An arginine on a strand of the target lay between two aspartates of a nanobody, in a site that also took in neighbouring loops and the face of a helix. The target was a bacterial GIY-YIG domain-containing protein, possibly a single domain of it.

Target sequence: MVESNWKLYMIRCGNGHLYTGVTTDIERRLKEHQAGGIKAAKFLRGKGPLALAYCENVGNRSEALKREIRVKKLSRQQKLLMIAEANA

Starting nanobody: QVQLVESGGGLVQPGGSLRLSCAASGFTFSTGDMAWFRQAPGKEREGVSWLGPGDSSTTYVDSVKDRFTISRHNANNTVYLQMNMLKPEDTAIYYCAALWDRPTSSGLRVTLYWGQGTQVTVSS

Co-folded model of the target and the binder:
Amino acid sequence: MVESNWKLYMIRCGNGHLYTGVTTDIERRLKEHQAGGIKAAKFLRGKGPLALAYCENVGNRSEALKREIRVKKLSRQQKLLMIAEANA
Amino acid sequence: QVQLVESGGGLVQPGGSLRLSCAASGFTFSTGDMAWFRQAPGKEREGVSWLGPGDSSTTYVDSVKDRFTISRHNANNTVYLQMNMLKPEDTAIYYCAALWDRPTSSGLRVTLYWGQGTQVTVSS
């Protein structure tokens, strides 16, 4: 079985900040972040409400990690354009 | 129901000014990103200006920088685009847009909502 189910996603925090991550299961990951426990990203704790802003299929884990690095380097405006284009 | 209604468009001479308004309803206005887009005849829709939650940031496309100002008034759930020194190239349908955290069964989802647009024509 090819492990090509990795996704890149962005979460919008209550203060508007955009968090970037990767996962194989977006629904599970969102619930973990929203619960705020040990499975949630430290960056997101206390920054609710959290909303899924963006999600794309990437491929395998290596491709997803490379994509994550590139997206994390984008400006806020560039990330917002990604979100707007995906919603268009 | 989320609704965005633009107004304030019209015909104006080059060098003139207009203020567009976008009345928003059906969501918590102060927490959303608000934006103005425009679509000129024969062109794709382009972003013009963007306003972050709580007026945390503003961004403009280079062609309107220093001429257009985006703002919001939370008491009446309205976003404005003040357009000064208008040029014929600014002729377009202007759309208000909102990024809003919509509740779903799997949590909050950022969803993009569009207004119906208001025409701005800059001509002698």

All contacts and outcomes here were computed from the interfaces of predicted structures, not measured. Numbering runs sequentially along each chain, without an antibody scheme.

The arginine, target R12, formed salt bridges with binder D33 and D101 and a hydrogen bond with the backbone of binder T31. In CDR3, L108 and V110 made backbone hydrogen bonds with target L52, while binder F37, W50, T59 and L112 met the helix. Every mutation was made in the binder, on the running best.

The first step, T59S/W100F/T111K, ranked higher than the start and became the running best. In CDR2, S59 stayed against target Q77 but lost threonine's hydrogen bond. In CDR3, F100 now grazed target R12, K111 lost a faint contact with target N87, and the unchanged L99 settled against R12. No single mutation could be credited.

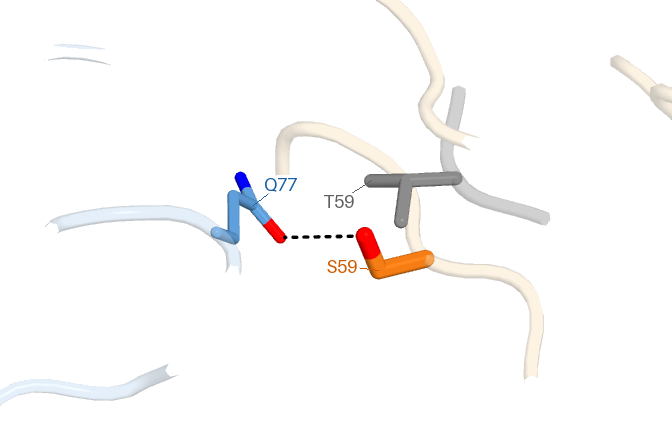
T59S beside target Q77, with the old side chain gray, the new one orange and the target blue. Here and below, any dashes link polar atoms that lie close in one sampled model; a bond that most other predictions lack is treated as absent in the text.

L99I/L108V/V110G ranked far lower, and the binder could not be placed reliably. The original CDR3 side chains had covered target R12, I83 and the stretch from P49 to A53. Reshaping or removing them together probably cost too much nonpolar contact.

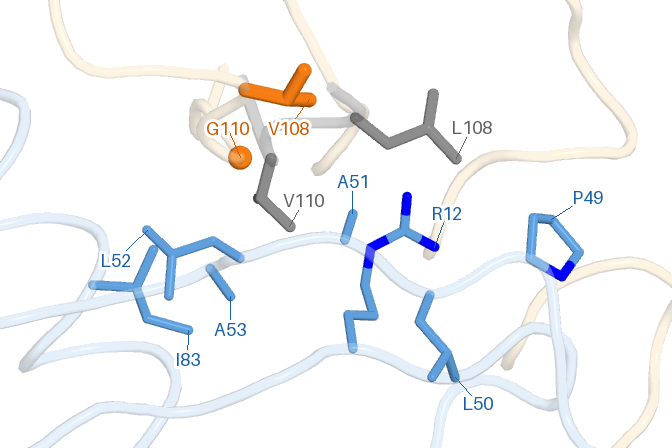
V110G and L108V with target R12, P49 to A53, and I83.

S59L/F100V/S106T was expected to hurt. L59 leaned on target R76 instead of Q77, V100 lost touch with target R12, and T106 still skimmed target E27. Binder W50, L99 and L108 also lost contacts, so the cost may have been spread across the interface.

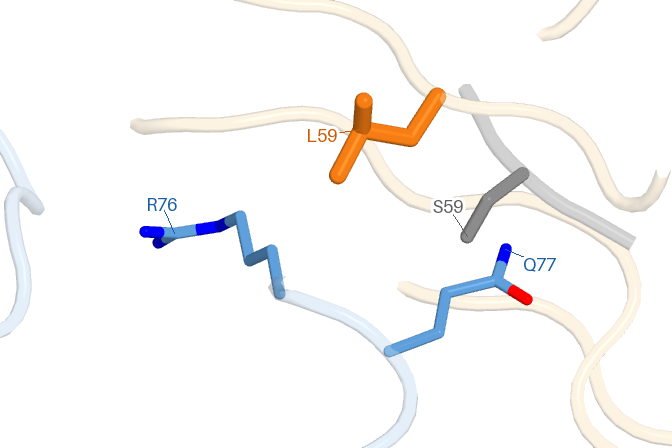
S59L near target R76 and Q77.

G32V, in CDR1, was predicted to weaken binding. Glycine and valine each only brushed target R12, so the contacts did not explain the drop.

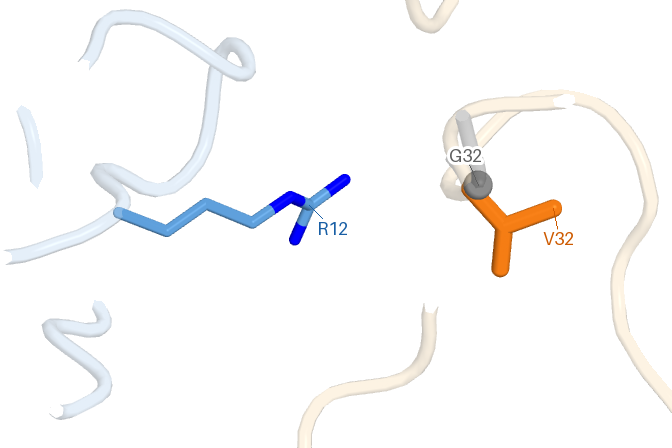
G32V next to target R12.

With W50H/S59H/D101E, predicted binding diminished sharply. H50 kept target L80 and traded Q77 for a hydrogen bond to R76, while H59 hardly reached Q77. E101 preserved the salt bridge to target R12, but binder L108 lost target P49 and L50, and binder L112 lost target N87. The new hydrogen bond apparently could not offset the looser fit.

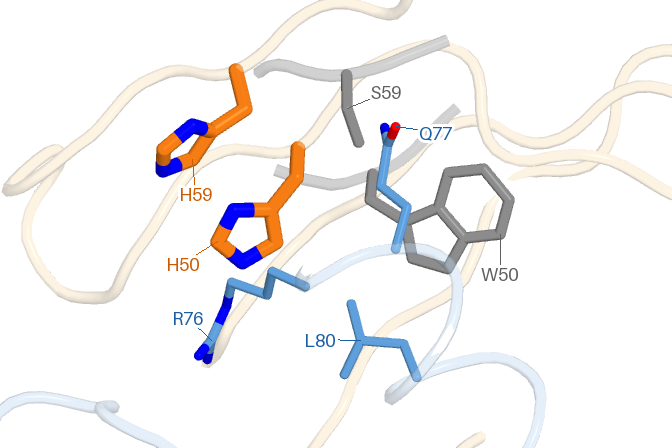
W50H and S59H with target R76, Q77 and L80.

D101Q ranked lower. Glutamine stayed against target A51 and replaced the salt bridge with hydrogen bonds to target R12 and the backbone of P49, while binder W50 lost target Q77. This suggested that a neutral polar group was a poor substitute for a negative charge beside the arginine.

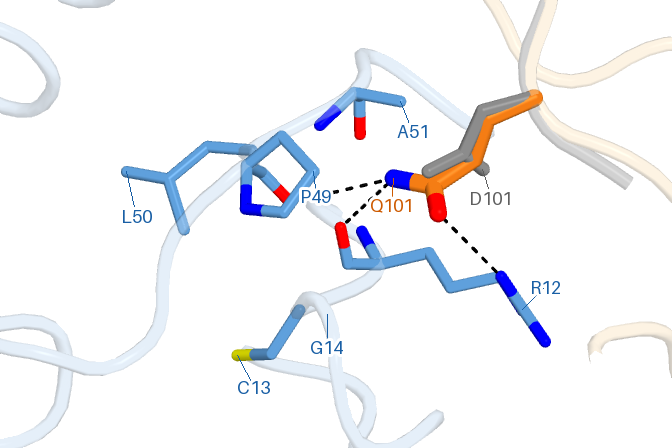
D101Q among target R12 to G14 and P49 to A51.

V110A left the ranking about the same and was not carried forward. Alanine retained the backbone hydrogen bond to target L52 and contact with R12 and A53, but no longer nestled against A51 and L52. Elsewhere, binder W50 gained target R76 and binder L112 lost target N87. Valine's extra bulk seemed dispensable.

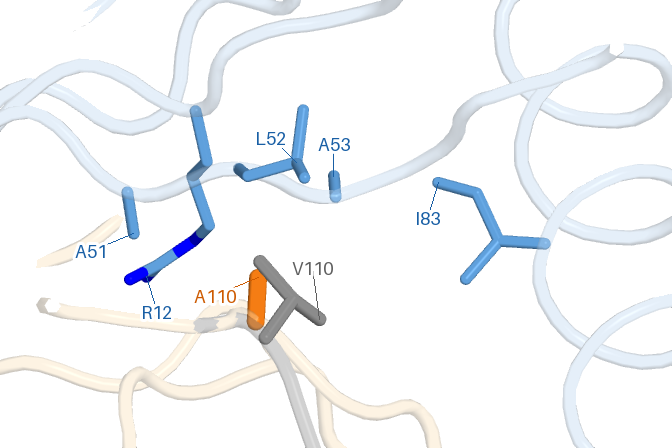
V110A with target R12, A51 to A53, and I83.

The next step, L108D, was predicted to diminish binding. Leucine had rested across target P49, L50 and A51, where a loop runs into a strand. Aspartate kept only A51 and the backbone bond to L52, and was probably too short and polar for this nonpolar patch.

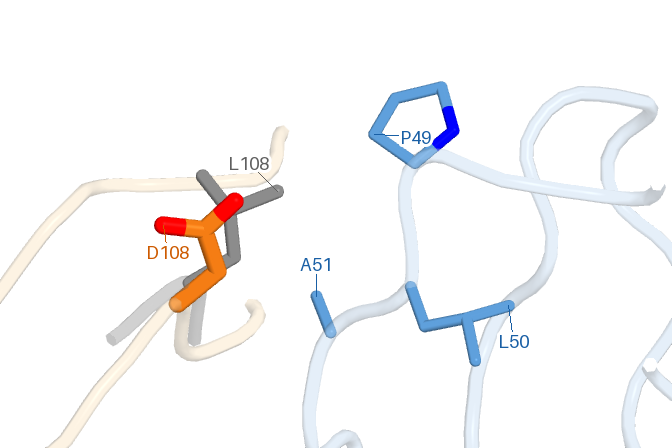
L108D beside target P49, L50 and A51.

P53I/S59L/L108A ranked far below the running best. In CDR2, I53 exchanged proline's contact with target G16 for glancing ones with R12 and G14, and L59 again shifted from target Q77 to R76. A108 kept its backbone bond but lost target P49 and L50. Any of these changes could have contributed.

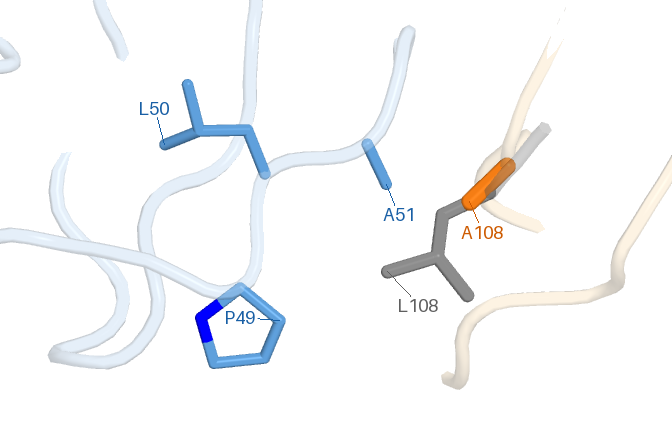
L108A facing target P49, L50 and A51.

L112N was expected to hurt badly, and no dependable model of the complex emerged. This CDR3 leucine had lain against A84 and N87 on the target helix. Asparagine is similar in size but polar, so the position appeared to serve as a hydrophobic anchor.

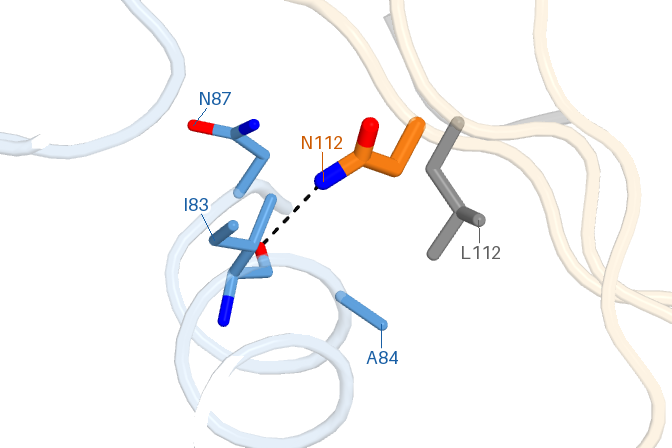
L112N with target I83, A84 and N87.

D33L weakened predicted binding. The CDR1 aspartate had formed salt bridges with target R12 and R76, whereas leucine scarcely met R76. Binder T31 and L99 also lost their contacts with R12, and binder D101 lost target A51. The carboxylate may have held R12 in place for its other partners.

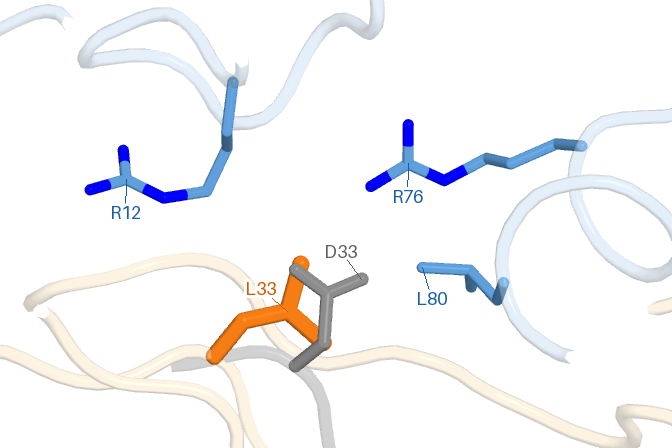
D33L near target R12, R76 and L80.

L108I ranked lower. Isoleucine kept target A51 and the backbone bond to L52 but lost P49 and L50. It matches leucine in size and is also hydrophobic, but branches closer to the backbone, so shape was the likely cause.

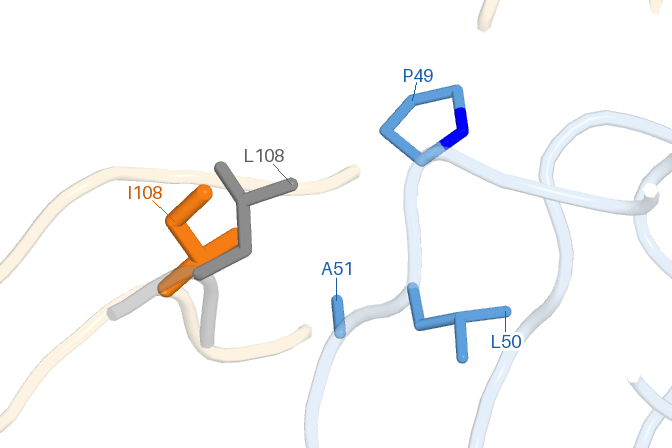
L108I alongside target P49, L50 and A51.

S106N made no appreciable difference to the ranking, and the running best kept its serine. Either side chain only skimmed target E27, as would fit a CDR3 position at the rim of the interface.

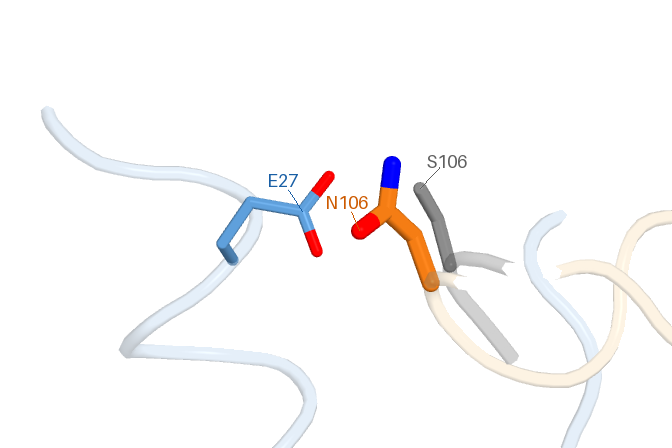
S106N near target E27.

G32A was predicted to strengthen binding and joined the running best. Alanine, like glycine, only brushed target R12, but binder W50 gained contact with target L81. The benefit was probably indirect: a methyl group might steady CDR1 in a space too tight for valine.

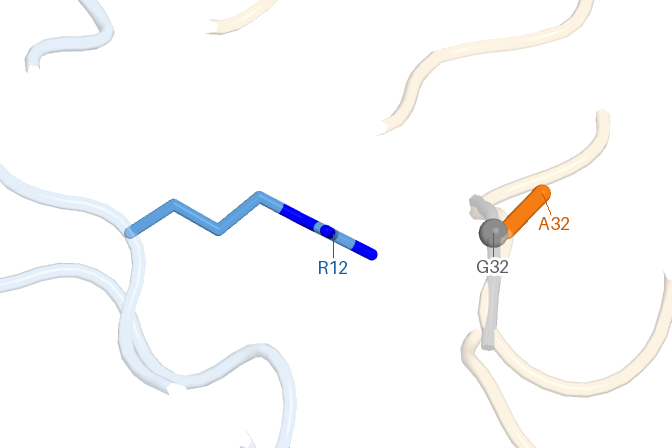
G32A beside target R12.

L108Y was predicted to weaken binding greatly. Tyrosine retained target P49, A51 and the backbone bond to L52, losing only L50. That loss hardly explained so large a drop, though the bulky ring may have fitted the patch poorly.

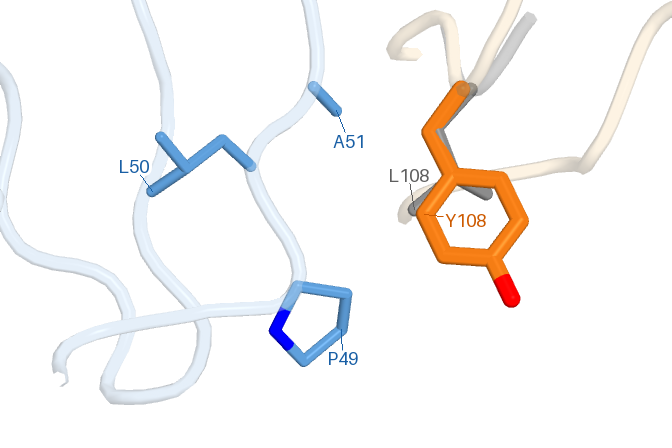
L108Y with target P49, L50 and A51.

D33E was expected to hurt. Glutamate kept the salt bridge to target R76 and reached L80, but lost the bridge to R12. Binder T31 lost its hydrogen bond to R12 as well, and binder L99 left target I83. With the charge unchanged, the longer side chain presumably misplaced the carboxylate.

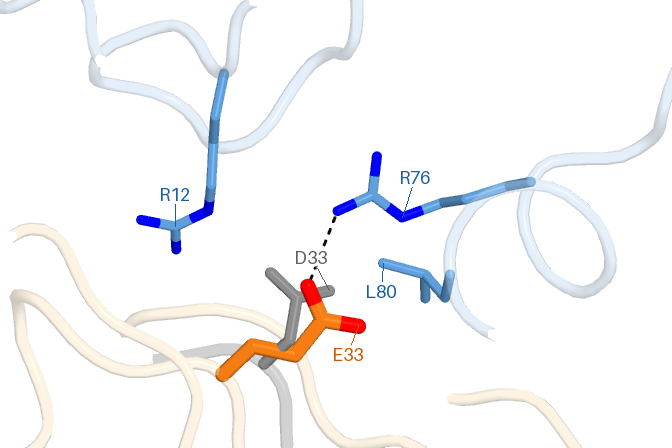
D33E among target R12, R76 and L80.

D33E/W50R/K111Y ranked much lower. E33 again bridged only to target R76, and R50 gave up tryptophan's contacts with target Q77, L80 and L81 while bringing a positive charge close to R76. Y111 only grazed target N87, which binder L112 lost. Binder V110, L112 and W114 gained other contacts, but repulsion and the missing bridge to R12 plausibly outweighed them.

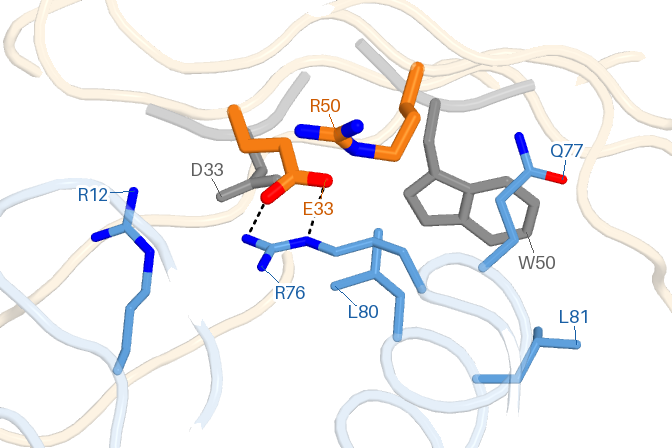
W50R and D33E with target R12, R76, Q77, L80 and L81.

The best design overall carried G32A/T59S/W100F/T111K. It ranked far higher than the start, and its interface was predicted with moderate confidence.

Final nanobody: QVQLVESGGGLVQPGGSLRLSCAASGFTFSTADMAWFRQAPGKEREGVSWLGPGDSSTSYVDSVKDRFTISRHNANNTVYLQMNMLKPEDTAIYYCAALFDRPTSSGLRVKLYWGQGTQVTVSS

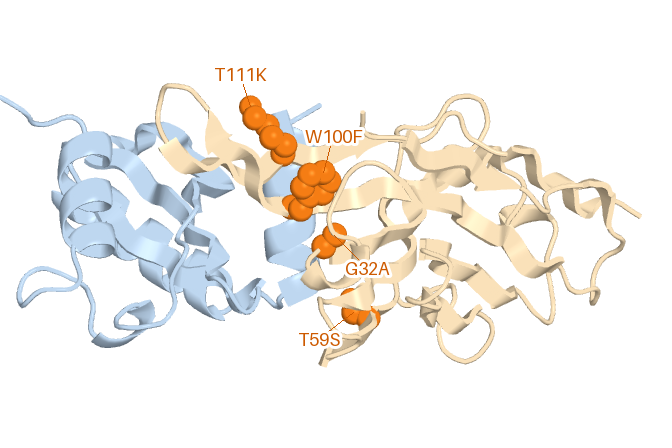
The final complex, with the target pale blue, the binder pale orange and the side chains that differ from the start as orange spheres.

Against this target, the predictions favored a binder that met the arginines with well-placed negative charges: aspartate at 33 to span target R12 and R76, and aspartate at 101 to pair with R12. They favored CDR3 backbone bonds to target L52, with leucine at 108 to cover target P49 to A51 and leucine at 112 against the helix. Binder W50 and L99 supplied further nonpolar contact, although neither was changed alone. Alanine was preferred at binder position 32, while 110 tolerated alanine and 106 tolerated asparagine.

The predictions disfavored removing the charge at binder position 33 or 101, lengthening 33, placing valine at 32, making 112 polar, or giving 108 a charged, β-branched or aromatic side chain. A positive charge beside target R76 also looked unfavorable, though that evidence came only from combined mutations.